# Side-chain swaps in a nanobody against a bacterial SCP2 domain-containing protein

The nanobody covered a mostly helical surface of a bacterial SCP2 domain-containing protein, where a hydrophobic strip ran beside several charged side chains. All structures and changes in binding described here came from computation, not from experiment.

Target: MASITHDLIEIAYKRFVEELPALEKLRLVARLELRGRGDVQVFRVSAPGPEISKGEPEDSRIEISVPRADFNDLADADLEHWHAAFEHGVVRVGGDPGVIRLLGGVIAKHEARTKLKKGR

Starting nanobody: EVQLVESGGGLVQTGDSLRLSCAASGSISSMVFMAWFRQAPGKQRELVARVFRGGTIDYADFAKVRFTISRDTAKQTVYLQMSSLRPEDTAVYYCAVYMNDRYYWGQGTQVTVSS

This is the structural model for those sequences.
């Protein structure tokens, strides 16, 4: 039985890939940490797919940490909401500095294109 | 406190259409999704369709073609449009909201599809 959290991770992944198709080309493995009330859930999420499993990954190159309540709010949100949550410190990203910079570049290019379409 | 009220059920004939409504009272600002479930006599309650906060929709396989879930966010209301109804669709249909790590359920509305 797939958990609701598993379903939300799948939705978030699909929304990211829909807006940023280049992410599947990176073939990244992420450690997703969801911080709850007195517990922490950790998932391995890999592109393409996604492939999702519970537990500590040994092969992740990027780490994403989010309070569970905020993740629930963000999972079906657009990239703008995720970026704002990152800027406000709600979503924390760590891992390989090169991978983090690459992701930042991909997101920045996407936001620039989106603003041009809306700002006309 | 959240309360859910379903309406729109009834007795219809095979091939008919029917639209179910469910209105939530109280705050659902923390909701993850609103959903329709159904339970036929002697069977387990099963998901029909759900709509997530951001608008993503997920259907059970049996519902993908014949049923459409939609919502009115301002009214905190979710709908289920059922088309080409079959006797196998006979069940009590329940509205649900998932939030605060739990389900909140409506009373259910009976849908009966005669041959």
């Amino acid at each position: 039985m797939a958990s609701i959290t598993h379903d939300l991770i799948e939705i978030a992944y699909k929304r990211f890939v829909e807006e940023l198709p280049a992410l599947e080309k990176l073939r990244l493995v992420a450690r997703l940490e969801l911080r709850g009330r007195g517990d922490v859930q950790v998932f391995r999420v890999s592109a393409p797919g996604p492939e999702i499993s519970k537990g500590e990954p040994e092969d992740s190159r990027i780490e994403i940490s989010v309070p569970r309540a905020d993740f629930n709010d963000l999972a079906d949100a657009d990239l703008e909401h995720w970026h704002a949550a990152f800027e406000h410190g709600v979503v924390r990203v760590g891992g390989d500095p090169g991978v983090i910079r690459l992701l930042g570049g991909v997101i920045a290019k996407h936001e620039a294109r989106t603003k041009l379409k809306k700002g006309r | 406190e959240v309360q859910l009220v379903e309406s729109g059920g009834g007795l219809v004939q095979t091939g008919d259409s029917l639209r179910l409504s469910c209105a939530a009272s109280g705050s659902i600002s923390s909701m993850v999704f609103m959903a329709w479930f159904r339970q036929a006599p002697g069977k387990q309650r099963e998901l029909v369709a759900r709509v997530f906060r951001g608008g993503t929709i997920d259907y059970a396989d049996f519902a993908k073609v014949r049923f459409t879930i939609s919502r009115d966010t301002a009214k905190q209301t979710v709908y289920l449009q059922m088309s080409s109804l079959r006797p196998e669709d006979t069940a009590v249909y329940y509205c649900a909201v998932y939030m605060n790590d739990r389900y909140y359920w409506g009373q259910g509305t009976q849908v009966t599809v005669s041959s």

Residues were numbered sequentially along each chain, without an antibody numbering scheme. In the starting model, the binder's F33 (CDR1), Y98 and Y103 (CDR3) gathered around target I4, while V32 (CDR1) lay against target L8 and N72. In CDR2, F52 covered target L8, I11 and D76, and R50 and R53 formed salt bridges with target D7 and D73, respectively. Binder residues 54 to 56 hydrogen-bonded to target D76, with G54 and T56 also reaching target R15.

Every swap was made in the binder. Each mutant was compared with the parent sequence, meaning the best design up to that point.

1. Consider F52M, T56S, Y98M and Y103I, which together greatly worsened predicted binding. No reliable complex emerged. The swaps removed aromatic rings from target I4 and from the patch around target L8 and I11, which may have stripped away too much hydrophobic contact at once.

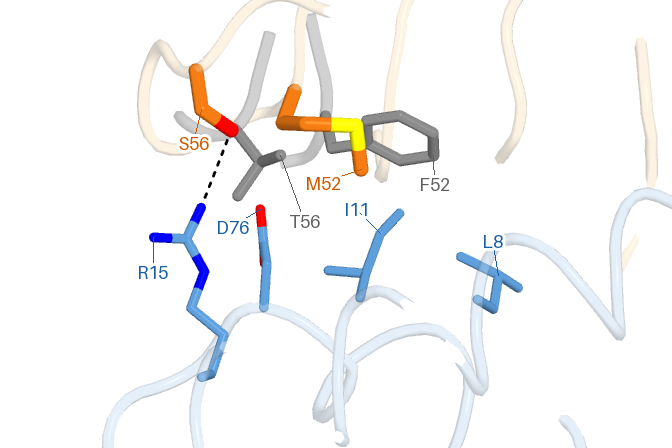
F52M and T56S beside target L8, I11, R15 and D76, with old side chains in gray, new ones in orange and target residues in blue. Throughout, dashed lines are the polar contacts of just the one model drawn; the text counts only contacts that most of the models share.

2. F33L with F52M was predicted to cause a severe impairment. Again the binder could not be placed with confidence. The swap shared with the first mutant was F52M, suggesting that flexible methionine was a poor substitute for a flat ring over target L8 and I11.

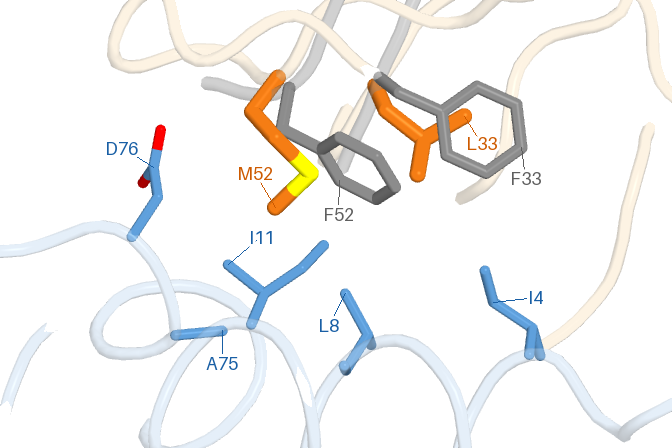
F52M and F33L with target I4, L8, I11, A75 and D76.

3. Introduced into the binder, G54F and I57T improved the computed affinity. F54 kept the backbone hydrogen bond to target D76 and laid its ring against target D76, A77 and H81. The binder's T56 settled against D76 but left target I11, and both positions 54 and 56 lost their bonds to target R15. Since residue 57 made no lasting contact in either form, the surface newly covered by F54 was the likelier source of the gain. This mutant became the parent sequence.

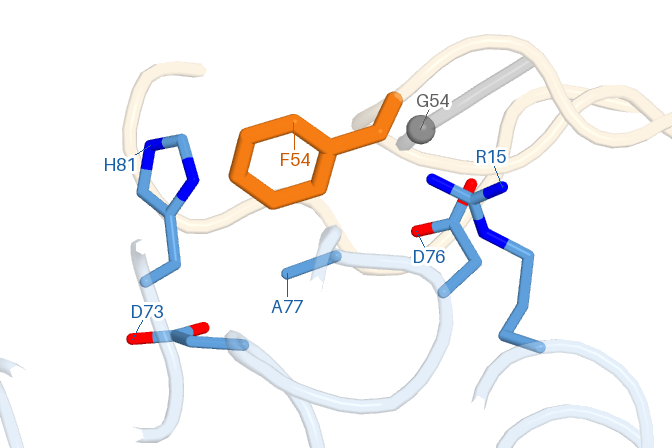
G54F with target R15, D73, D76, A77 and H81.

4. With F54R and D101G, the binder was expected to bind far less avidly. R54 gained a salt bridge to target D76 and a hydrogen bond to the backbone of target D73, but left H81. Binder residues 55 and 56 lost their backbone bonds to D76, and V32 slipped off target L8. In CDR3, glycine abolished the salt bridge from D101 to target R68. The new charge pair apparently could not repay these losses.

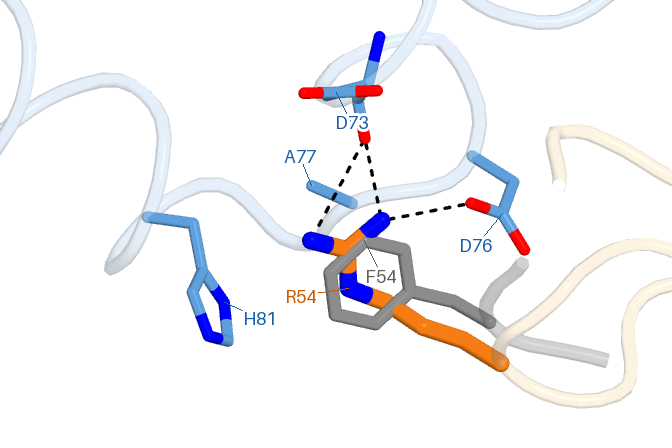
F54R with target D73, D76, A77 and H81.

5. According to the prediction, the F52A and T56I mutant bound far worse than the parent sequence. The model gave no dependable arrangement. Alanine could hardly fill the space over target L8 and I11, and isoleucine lacked the hydroxyl that had bonded to target D76, so either swap might have been responsible.

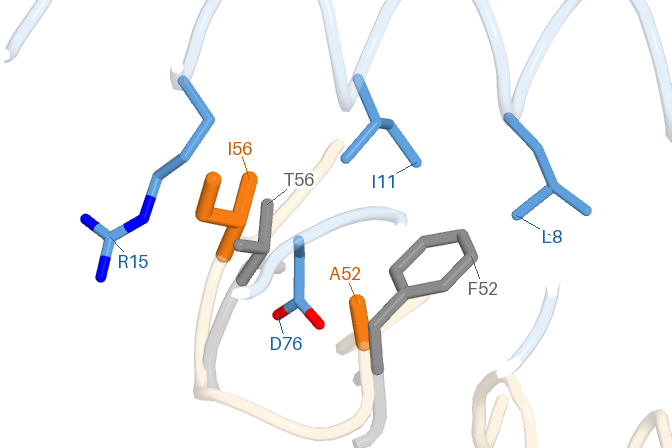
T56I and F52A with target L8, I11, R15 and D76.

6. Consider T56N and Y98D, a pair that sharply weakened predicted binding. The mutant's position on the target was uncertain. Aspartate put a charge where a ring had rested on target I4, probably a poor match, and asparagine may not have reproduced threonine's short reach to target D76.

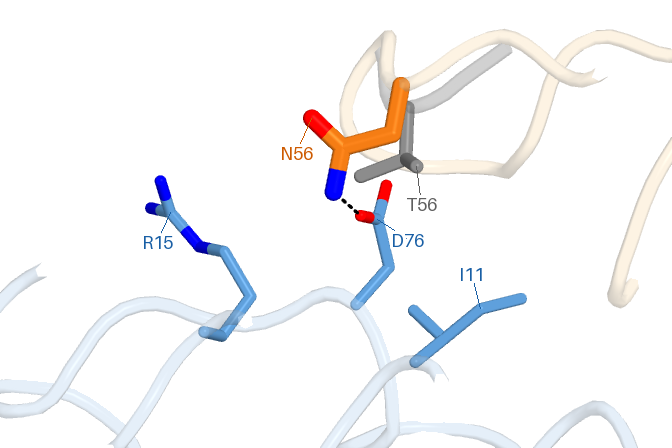
T56N with target I11, R15 and D76.

7. For S30L with F54L, the forecast was a large impairment. No convincing complex was found. The binder's S30 had made no lasting contact, so suspicion fell on the exchange of a flat ring for branched leucine beside target A77 and H81. Yet the starting design had docked with glycine there, so lost contact alone was an incomplete explanation.

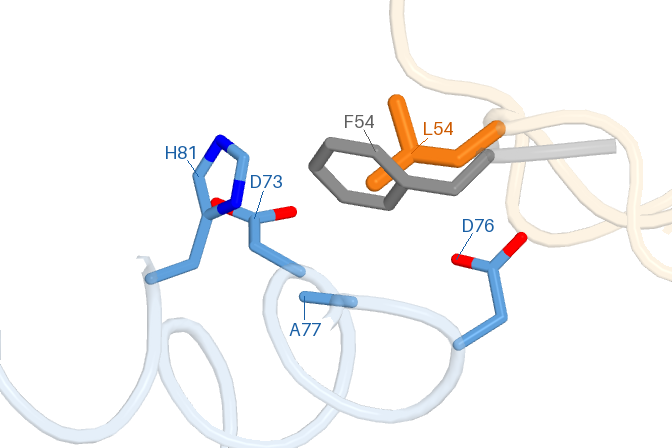
F54L with target D73, D76, A77 and H81.

8. Introduced together, M34A and R53K left the computed affinity about the same. Lysine preserved the salt bridge to target D73, though not arginine's close packing, and binder residue 34 had no steady contact before or after. Positive charge seemed to be the main requirement at position 53. The parent sequence was retained.

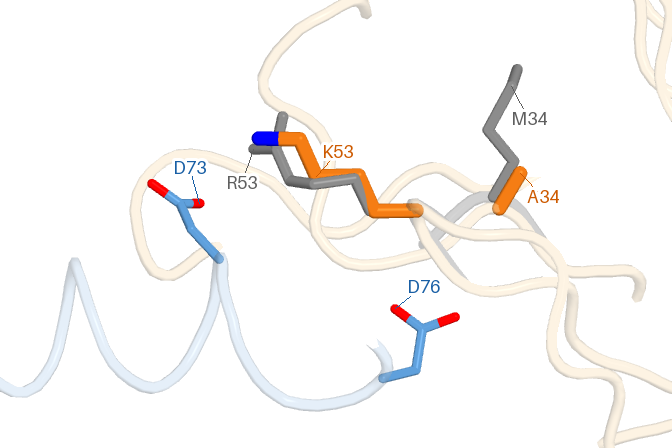
R53K and M34A with target D73 and D76.

9. With F33L and Y103F, the binder was predicted to bind more avidly. L33 only grazed target I4, which F33 had pressed against, and residue 103 brushed it lightly both before and after. The binder's R53 gained a backbone hydrogen bond to target D76, but the local contacts did not explain the improvement. Both swaps were carried forward, and the tolerance of F33L cast further suspicion on F52M in the second mutant.

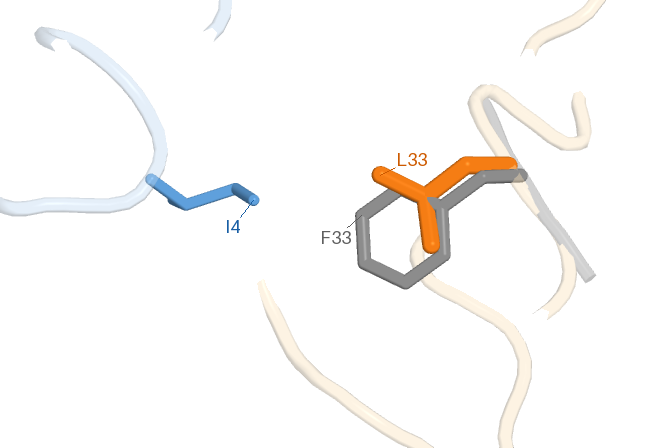
F33L beside target I4.

10. According to the prediction, the V32S and R53Y mutant bound worse than the parent sequence. Serine stayed against target N72 and hydrogen-bonded to target D73, but gave up L8. Tyrosine still lay on D73, without the salt bridge or the backbone bond to target D76. Trading a hydrophobic contact and a charge pair for a new hydrogen bond appeared to be a poor bargain.

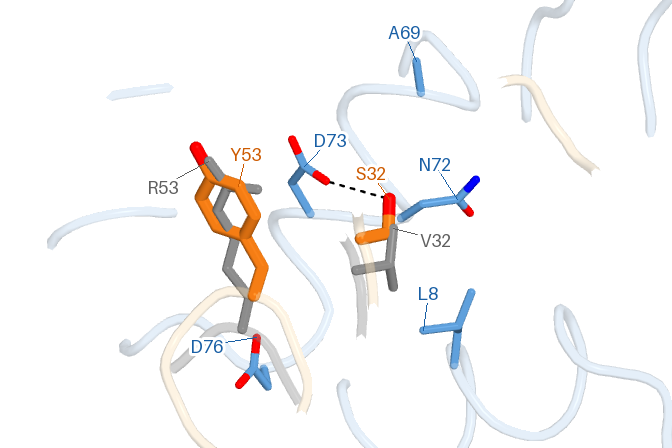
V32S and R53Y with target L8, A69, N72, D73 and D76.

11. Consider V32I and T56D, which made predicted binding much worse. Isoleucine kept valine's contacts with target L8 and N72. Aspartate formed a salt bridge with target R15, but brought a negative charge close to target D76 and lost threonine's hydrogen bonds to it. The backbone bond from binder R53 to D76 also disappeared. Repulsion in place of hydrogen bonding was the most plausible cause.

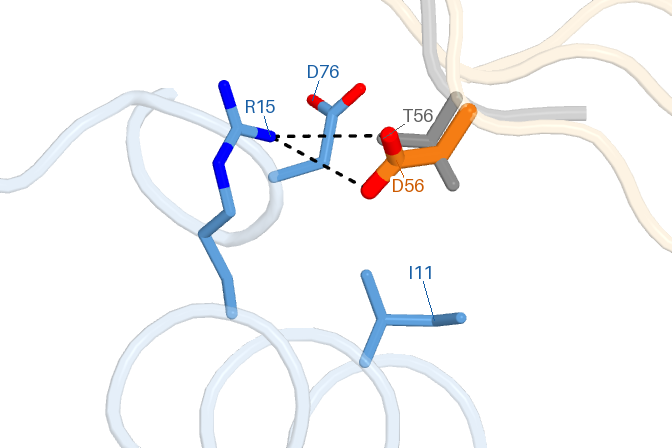
T56D with target I11, R15 and D76.

12. L33Y with F54H was scored by the prediction as a major impairment. Tyrosine, like leucine, only skimmed target I4. Histidine stayed on target D76 and A77 and bonded to the backbone of D73, but missed H81, while binder R53 lost its backbone bond to D76. The smaller, more polar ring probably suited this site less well than phenylalanine.

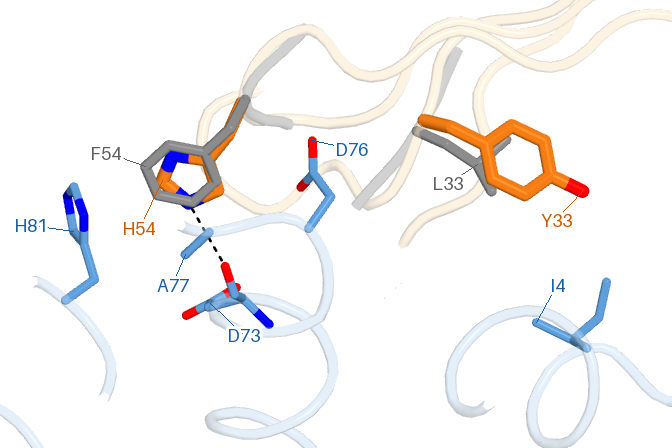
F54H and L33Y with target I4, D73, D76, A77 and H81.

13. Introduced into the binder, F52N and R53W badly compromised the computed affinity. No trustworthy binding geometry resulted. Asparagine offered a polar amide to hydrophobic target L8 and I11, and tryptophan could not pair with the charge of target D73, so both were plausible culprits.

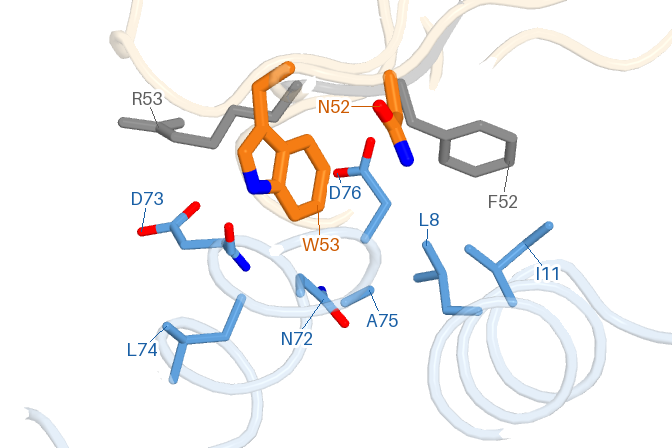
F52N and R53W, laid onto the earlier design's pose, with target L8, I11, N72, D73, L74, A75 and D76.

14. With M31F, M34A, T56S and D101E, the binder was expected to bind more avidly. Serine kept the hydrogen bonds to target D76 and also nestled against target I11. The longer E101 kept the salt bridge to target R68 and lay against that residue, though it gave up a hydrogen bond to target N72. Binder residues 31 and 34 had no steady contact. A closer fit at 56 or 101 may have helped, but no swap was tested alone. All four entered the parent sequence.

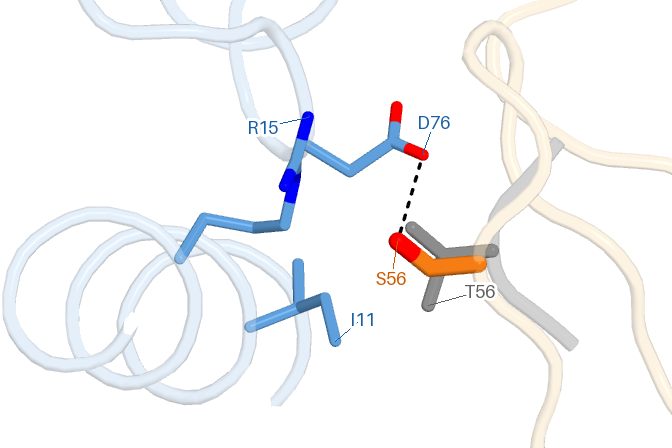
T56S with target I11, R15 and D76.

15. According to the prediction, the S30D, N100S, E101N and F103Y mutant bound far worse than the parent sequence. N101 hydrogen-bonded to target N72 but lost the salt bridge to target R68. Y103 made only glancing contact with target I4, against which F103 had by now settled. Binder residues 30 and 100 made no lasting contact, so the losses at R68 and I4 offered the readiest explanation.

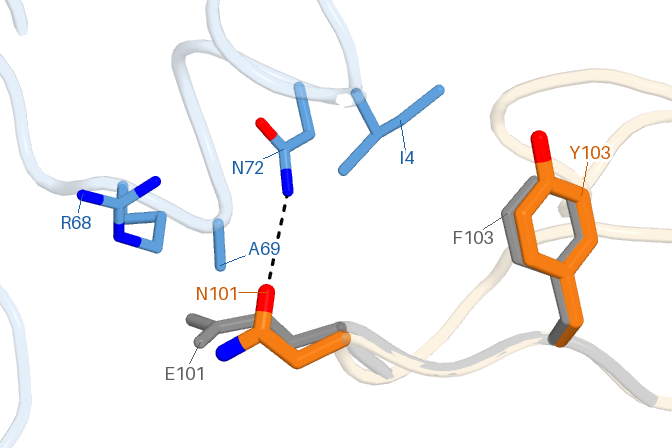
E101N and F103Y with target I4, R68, A69 and N72.

16. Consider F54W and S56I, which greatly reduced predicted binding. Tryptophan still covered target D76, A77 and H81 and added a bond to the backbone of D73. Isoleucine stayed against target I11 and D76 but could offer no side-chain hydrogen bond, and binder R53 lost its backbone bond to D76. Preserving the packing seemed insufficient when the hydrogen bonding to D76 was weakened.

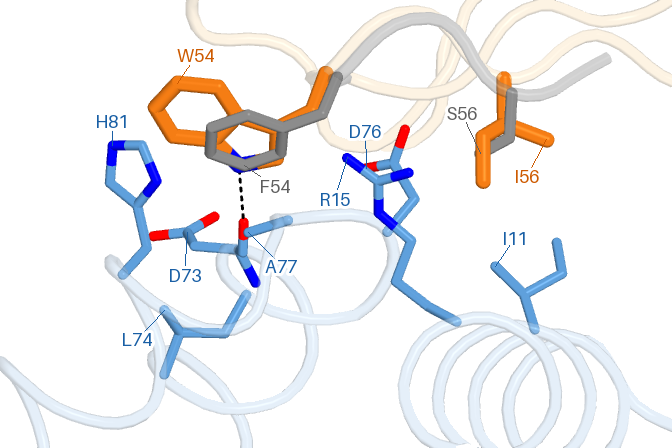
F54W and S56I with target I11, R15, D73, L74, D76, A77 and H81.

17. For R50I, F52R, G55K and F103V, the forecast was a severe impairment. The model found no credible placement. The swaps removed the partner of target D7, put a charge at the site facing target L8 and I11, added bulk near target D76 and shrank the side chain on target I4. Their effects could not be separated.

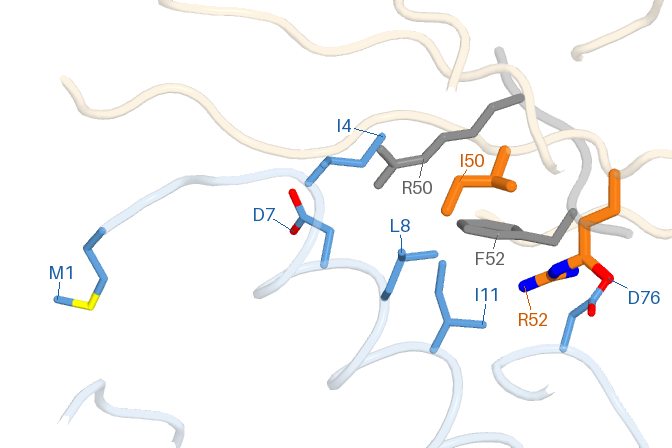
F52R and R50I with target M1, I4, D7, L8, I11 and D76.

18. Introduced together, R50P and F54Y lowered the computed affinity. Tyrosine reproduced phenylalanine's contacts with target D76, A77 and H81. Proline lost the salt bridge to target D7, and binder D58 came close to the like-charged target E10. The cost therefore probably arose at position 50.

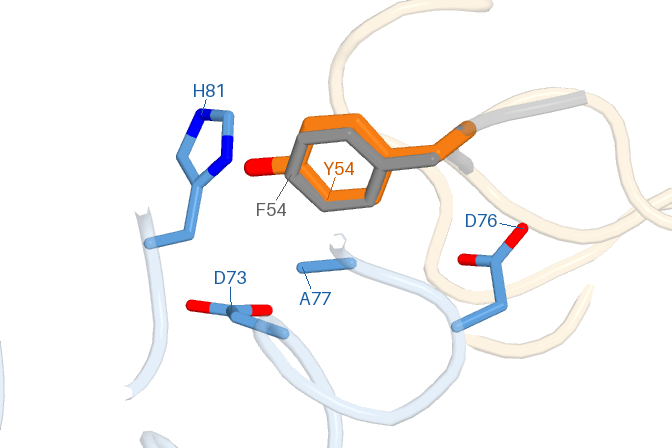
F54Y with target D73, D76, A77 and H81.

19. With R50G and F52L, the binder was predicted to bind far less avidly. Glycine abandoned target D7. Leucine reached target I11 and D76 but not L8, and binder S56 drew away from I11. The drop exceeded that of the preceding mutant, which also lacked R50, hinting that even a hydrophobic replacement for F52 carried a cost.

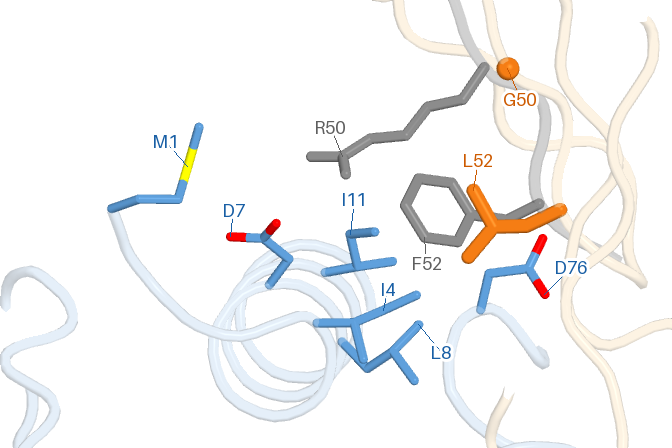
F52L and R50G with target M1, I4, D7, L8, I11 and D76.

The best design overall was mutant 14, which carried M31F, F33L, M34A, G54F, T56S, I57T, D101E and Y103F. Its interface was modelled with confidence, and it was predicted to bind far better than the starting nanobody.

Final nanobody: EVQLVESGGGLVQTGDSLRLSCAASGSISSFVLAAWFRQAPGKQRELVARVFRFGSTDYADFAKVRFTISRDTAKQTVYLQMSSLRPEDTAVYYCAVYMNERFYWGQGTQVTVSS

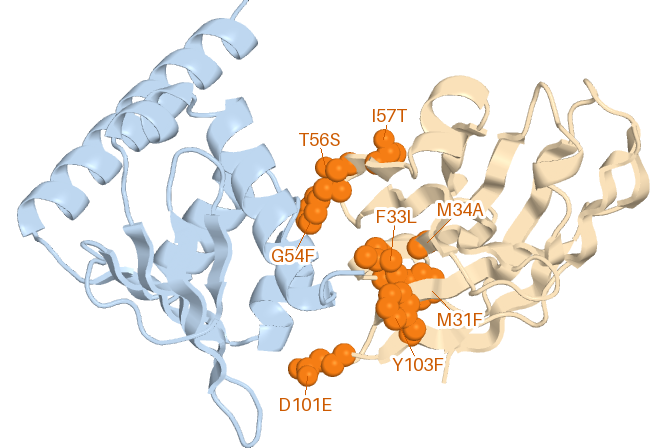
The final complex, with the target in pale blue, the binder in pale orange and side chains that differ from the start as orange spheres.

For this target, the predictions favored an interface carried mainly by CDR2, although swaps always came in groups and each preference remained an inference. The binder did best with phenylalanine at 52 over target L8 and I11, phenylalanine at 54 against target A77 and H81, and glycine at 55 followed by a small hydroxyl side chain at 56 to hydrogen-bond with target D76. Around this core, the predictions favored complementary charges: binder R50 for target D7, arginine or lysine at 53 for target D73, and an acid at 101 for target R68. Binder V32 on target L8, with Y98 and F103 on target I4, completed the hydrophobic cover.

The predictions disfavored mutants that replaced F52, broke those salt bridges, or put an acidic, amide or purely hydrophobic side chain at 56. They also disfavored gaining a new polar contact at the expense of the existing fit around target D76.